Student: The target is a coiled coil domain-containing protein from Gemmata: MLRTCVSCCALMIAGLTIGCNQSKDTTKDTKVTSTKKDELVIAYKGDLGKLEKQVDELKTKAEKAAGGEKAKLDAQLKDAGAKRDAAKKKLDELEKAAADKWEAVSKEAATAFDDLKKAVKE

The starting binder is a nanobody, numbered sequentially along its chain: QVQLVESGGGLVRTGGSLRLSCAASGSTSGIISTKWYRQAPGLQREWIATIYGIDYIRYASSVEGRFTGSRENEETVYLYLNNLEPEDTAVYYCEVLLLGSDSTYWGQGTQVTVSS

How does it sit?

Tutor: Mainly along one target helix. In CDR1, Ile32 rests against the target's Lys36, Glu39 and Leu40, while Ser33 and Lys35 make polar contacts with Glu39. CDR2 covers the helix from Glu39 to Lys50, and CDR3 gathers around Lys36. All structures and outcomes here are computed, not measured, and may be mistaken.

Student: What does Gly30→Gln do in CDR1?

Tutor: It is predicted to improve binding. Glycine has no lasting contact, whereas glutamine's amide hydrogen-bonds to the target's Tyr44 in a shifted pose, a plausible source of the gain. This variant becomes the template, our running best.

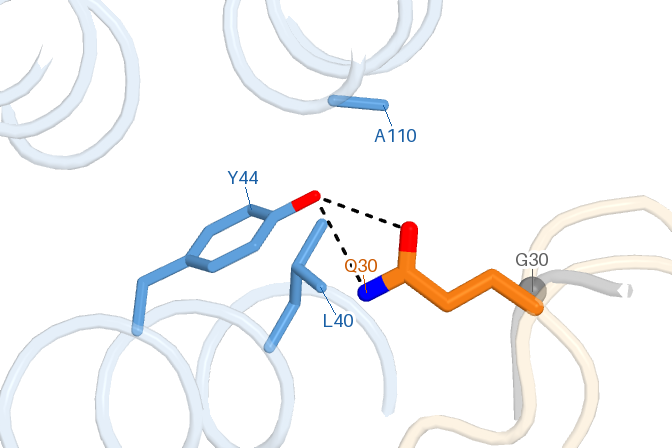
Gly30→Gln near Leu40, Tyr44 and Ala110, with the old residue gray, the new one orange and target residues blue. In every panel, a dashed line is a polar contact in that particular model; a bond that most other predictions lack is treated as absent in the text.

Student: And Ile54→Gly + Arg58→Lys in CDR2?

Tutor: Computed binding goes down sharply. Ile54 lies against the target's Asp47 and Lys50, with a backbone hydrogen bond to Asp47; glycine only grazes Gly46 and Asp47. The binder moves, and its Asp55 loses a salt bridge to Lys50. Neither residue at 58 makes steady contact.

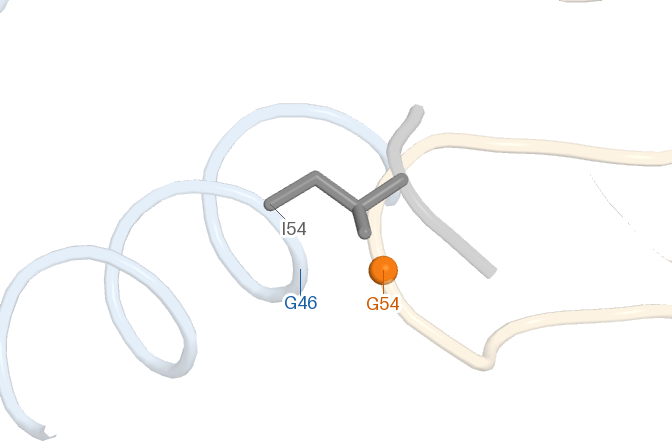
Ile54→Gly near the target's Gly46.

Student: What about Ile54→Gly alone?

Tutor: It also ranks far worse, with the same losses, so this mutation suffices. Isoleucine's branched bulk probably steadies the loop against the helix.

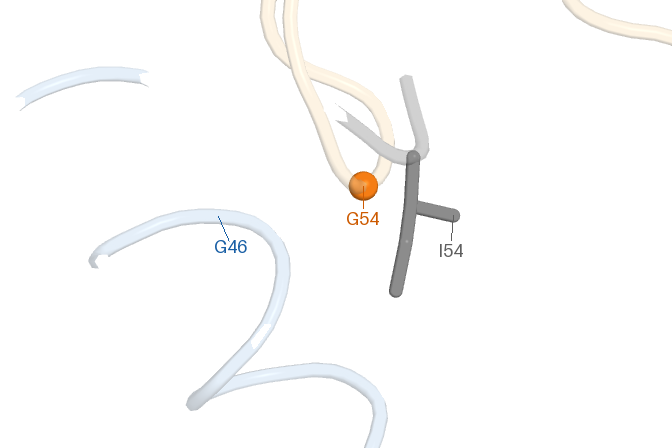
Ile54→Gly alone, beside the target's Gly46.

Student: Tyr52→Gly + Leu97→Asp?

Tutor: That variant is far less likely to bind, by the model, and has no reliable pose. In the template, Tyr52 covers the target's Glu39, Ile42 and Ala43, and CDR3's Leu97 meets Lys36 and Glu39. Losing the ring or putting an acid near Glu39 could each be responsible.

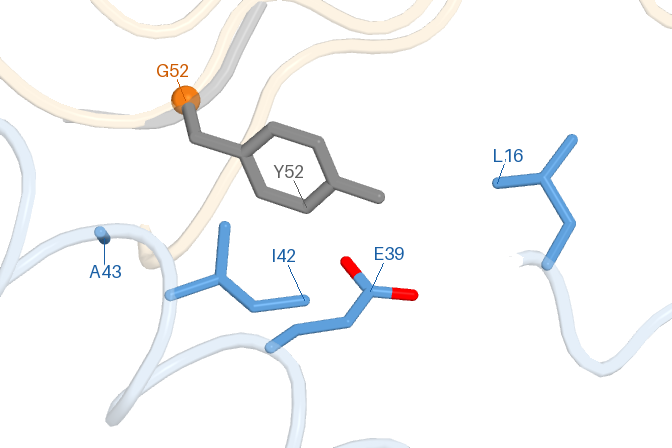
Tyr52→Gly with the target's Glu39, Ile42 and Ala43.

Student: How about Tyr52→Lys + Leu99→Tyr?

Tutor: This is predicted to impair binding severely, leaving the placement uncertain. Lysine lacks Tyr52's flat face, while tyrosine brings a hydroxyl to where CDR3's Leu99 touches the target's Trp102 and Ser106. Their effects cannot be separated.

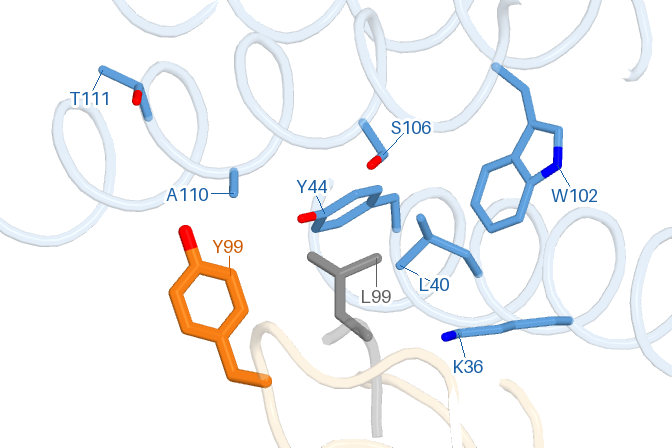
Leu99→Tyr near the target's Leu40, Trp102 and Ser106.

Student: Gly53→Arg + Leu99→Glu?

Tutor: Computed binding drops steeply, and no dependable pose emerges. CDR2's Gly53 skims the target's Ala43 and Asp47, so arginine may not fit. Glutamate also puts a charge where leucine offers a nonpolar contact.

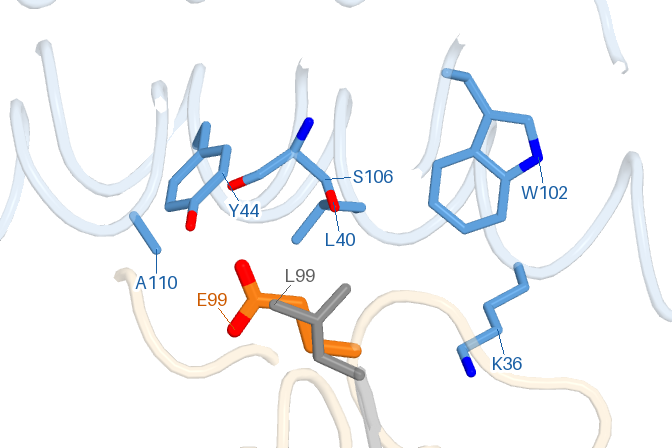
Leu99→Glu near the target's Lys36, Trp102 and Ser106.

Student: And Gly53→Asp + Leu97→Val?

Tutor: The pair ranks far worse, without a trustworthy pose. Aspartate might crowd the helix or repel the target's Asp47, and the shorter valine might fall short of Lys36 and Glu39.

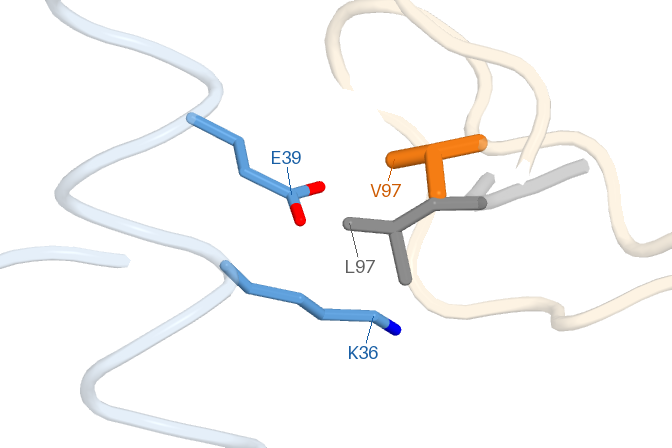
Leu97→Val beside the target's Lys36 and Glu39.

Student: What happens with Tyr52→Val + Asp102→Asn?

Tutor: It is predicted to bind much more weakly. Valine keeps tyrosine's partners, and CDR3's Asn102 replaces a like-charge approach to the target's Glu103 with a backbone hydrogen bond to Lys36. But the pose shifts: Gln30 trades the target's Tyr44 for Asp47 and Lys117, Ile32 trades Lys36 for Ala43, and Ile54 loses its hydrogen bond. The rearranged fit may be poorer.

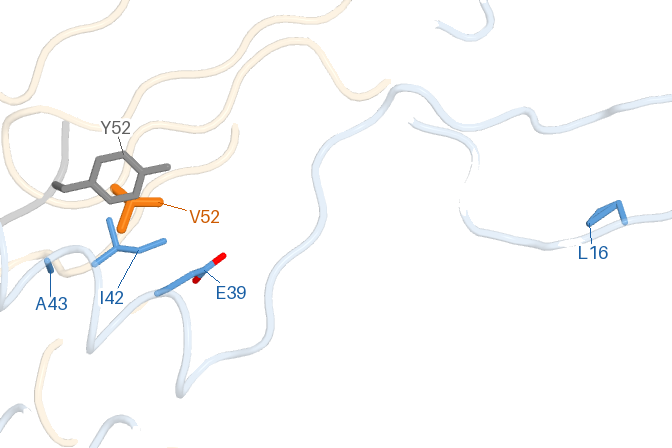
Tyr52→Val with the target's Glu39, Ile42 and Ala43.

Student: Leu99→Phe + Gly100→Asp, both in CDR3?

Tutor: Computed binding goes up, making this the template. Phenylalanine keeps leucine's backbone hydrogen bond to the target's Lys36 and leaves Trp102 to lie against Leu40, Ser106, Lys107 and Ala110. The ring may suit this space between helices. Position 100 only brushes Lys36 either way. As the pose adjusts, the binder's Asp102 gains a salt bridge to Lys36 and Leu98 loses its backbone bond there. Neither mutation can be credited alone.

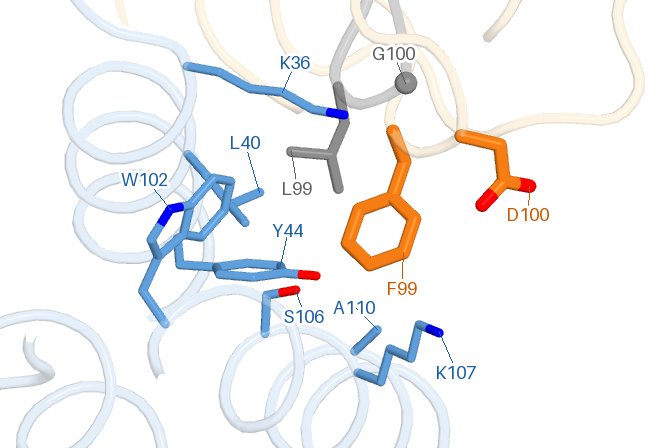
Leu99→Phe + Gly100→Asp near the target's Lys36, Leu40, Ser106, Lys107 and Ala110.

Student: Gln30→Ile + Ser101→Ala?

Tutor: Predicted binding is about unchanged, so the template stays. Gln30 only grazes the target's Tyr44 in this template, perhaps leaving little to lose when isoleucine makes no steady contact. Ala101 retains serine's backbone bond to Lys36. The binder's Asp102 loses its salt bridge without evident cost.

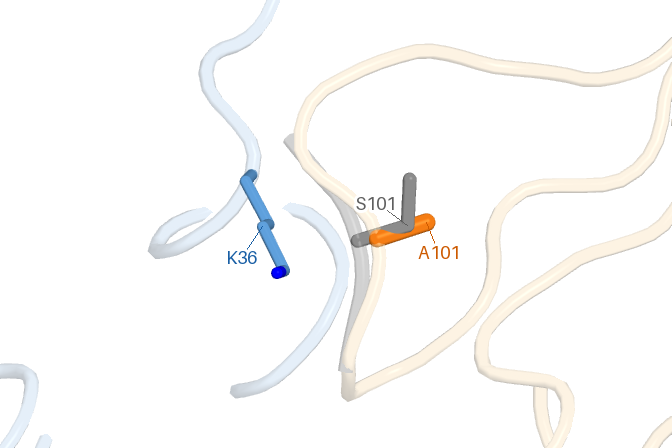
Ser101→Ala beside the target's Lys36.

Student: What does Ile54→Gly do on this template?

Tutor: It ranks far worse. The backbone bond to the target's Asp47 survives, and Tyr52 gains a hydrogen bond to Glu39, but the pose moves, losing isoleucine's packing and Asp55's bridge to Lys50. The side chain itself seems to matter.

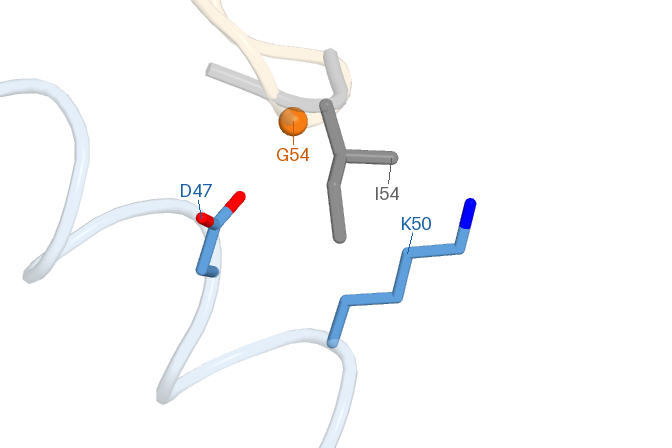
Ile54→Gly with the target's Asp47 and Lys50.

Student: Tyr56→Thr + Ser101→Gln?

Tutor: This variant is predicted to bind more tightly and becomes the template. CDR2's Tyr56 leans on the target's Ile42, whereas threonine only skims Ile42 and Gly46. Gln101 keeps the backbone bond to Lys36. These contacts don't explain the gain.

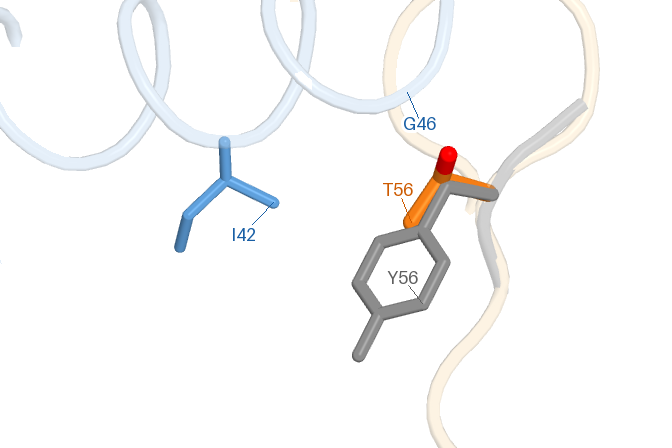
Tyr56→Thr near the target's Ile42 and Gly46.

Student: And Asp55→Trp + Asp102→Val?

Tutor: By the model, it is much less likely to bind. The aspartates' salt bridges to the target's Lys50 and Lys36 disappear. Tryptophan rests against Asp47 and Lys50, and valine finds no steady partner. Added bulk apparently fails to replace the charge pairing.

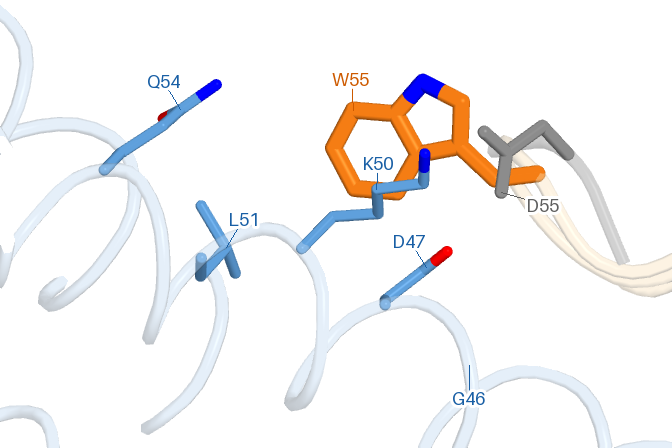
Asp55→Trp near the target's Asp47, Lys50 and Leu51.

Student: Leu97→Tyr + Asp102→His?

Tutor: Computed binding falls a long way. Tyrosine keeps leucine's contact with the target's Lys36 but not Glu39, and histidine gives up the Lys36 salt bridge, merely brushing Thr27 and Glu103. The ring at 97 may displace the binder: Gln30 loses its hydrogen bond to Tyr44, and Ile32 leaves Lys36 and Glu39.

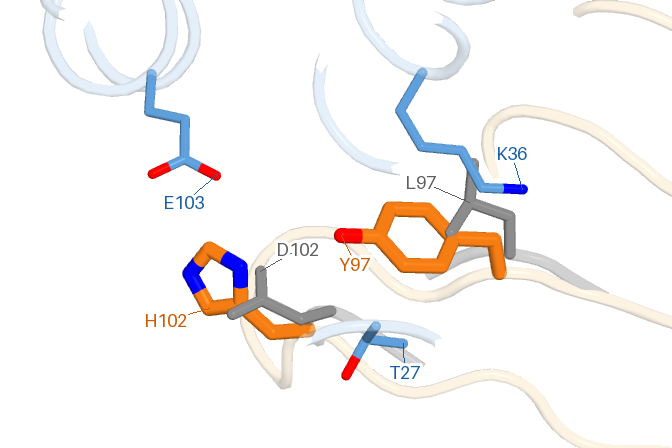
Leu97→Tyr + Asp102→His with the target's Thr27, Lys36 and Glu103.

Student: What about Tyr52→Val + Leu98→Ile?

Tutor: It ranks far worse, and the model cannot place it reliably. Leu98 has only glancing contact with the target's Lys36, so I suspect the loss of Tyr52's broad ring, though isoleucine could also disturb CDR3.

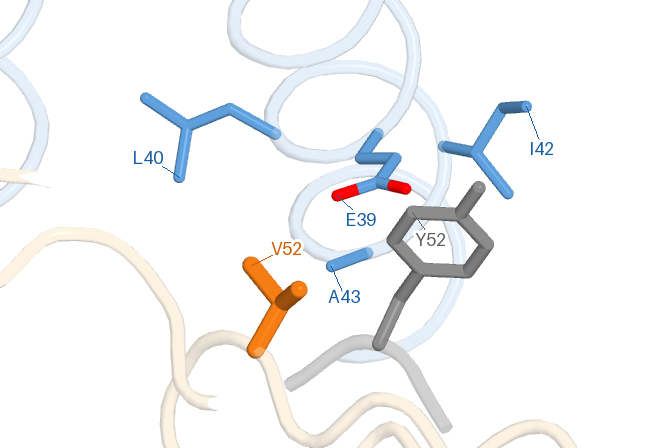
Tyr52→Val near the target's Glu39, Leu40, Ile42 and Ala43.

Student: Ser33→Asp + Phe99→Leu?

Tutor: Together they are predicted to impair binding greatly. Serine's hydrogen bond to the target's Glu39 becomes a meeting of negative charges. Leucine keeps the Lys36 backbone bond and Leu40 contact but misses Ser106, Lys107 and Ala110. The pose shifts, and the binder's Asp102 loses its salt bridge. Both mutations could contribute.

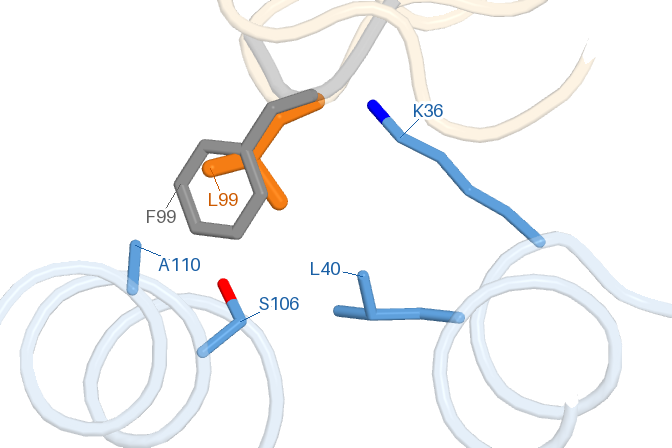
Phe99→Leu with the target's Lys36, Leu40, Ser106 and Ala110.

Student: Asp55→Glu + Tyr59→His, in CDR2?

Tutor: That is predicted to bind more weakly. Glutamate keeps the salt bridge to the target's Lys50 and adds packing there, while histidine loses tyrosine's faint contact with the target's Thr30. The contacts offer no clear explanation.

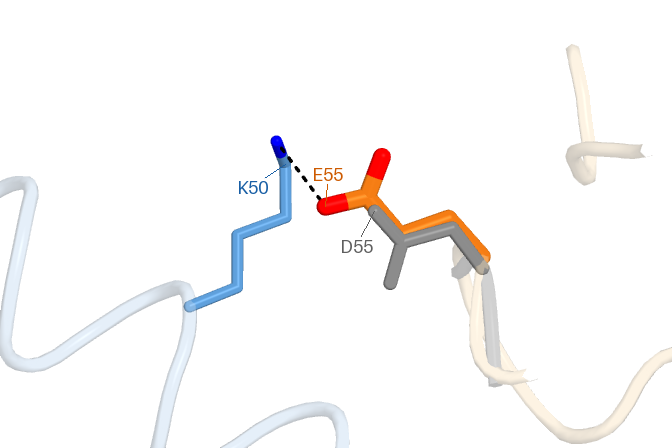
Asp55→Glu beside the target's Lys50.

Student: And Thr50→Arg + Phe99→Pro?

Tutor: Computed binding goes far down, with no credible pose. CDR2's Thr50 has no steady target contact, but arginine could crowd its neighbours. Proline removes Phe99's ring and backbone NH, which could undo both its packing and its bond to the target's Lys36.

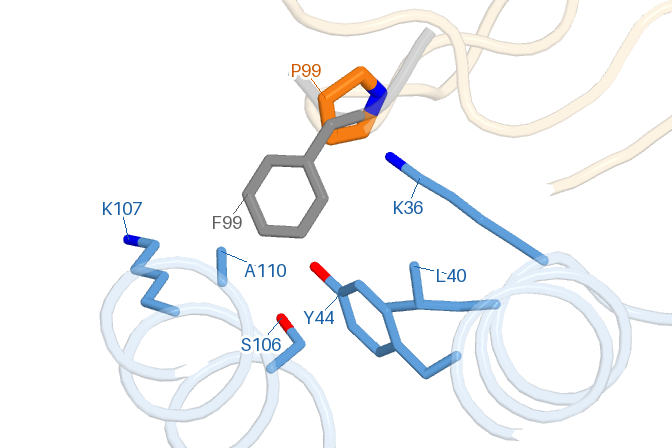
Phe99→Pro near the target's Lys36, Leu40, Ser106 and Ala110.

Student: Which design is best overall?

Tutor: The template carrying Gly30→Gln + Tyr56→Thr + Leu99→Phe + Gly100→Asp + Ser101→Gln. It ranks far better than the start, with a confidently predicted interface.

Its sequence is: QVQLVESGGGLVRTGGSLRLSCAASGSTSQIISTKWYRQAPGLQREWIATIYGIDTIRYASSVEGRFTGSRENEETVYLYLNNLEPEDTAVYYCEVLLFDQDSTYWGQGTQVTVSS

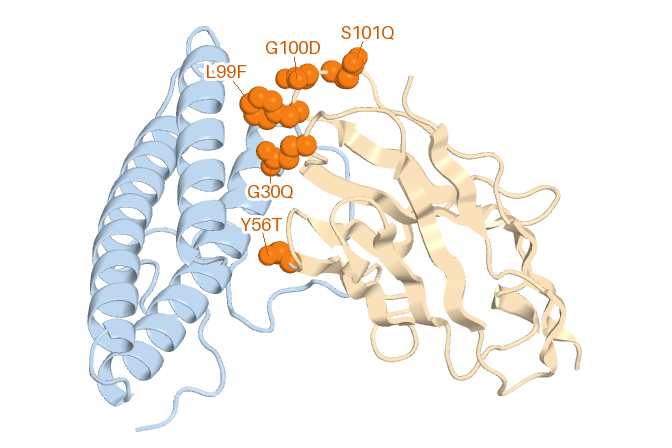
The final complex, with the target pale blue, the binder pale orange and side chains that differ from the start as orange spheres.

Student: So what does this target want?

Tutor: The predictions favor nonpolar side chains along its helix: the binder's Ile32 and Leu97 by the target's Lys36 and Glu39, Tyr52 over Ile42 and Ala43, Ile54 against Asp47 and Lys50, and Phe99 between Leu40 and Ala110. Ile54 has the clearest support, since its removal is tested alone.

Around these, they favor complementary polar groups: the binder's Ser33 and Lys35 for the target's Glu39, Asp55 for Lys50, and CDR3 backbone bonds to Lys36. Gln30's bond to Tyr44 and Asp102's bridge to Lys36 look useful but dispensable, and position 101 accepts serine, alanine or glutamine.

Avoid glycine at binder position 54. With less certainty, because the mutations come in pairs, avoid replacing Tyr52 or Leu97, adding charged side chains at Gly53, placing acids near the target's Glu39, or putting glutamate or proline at 99.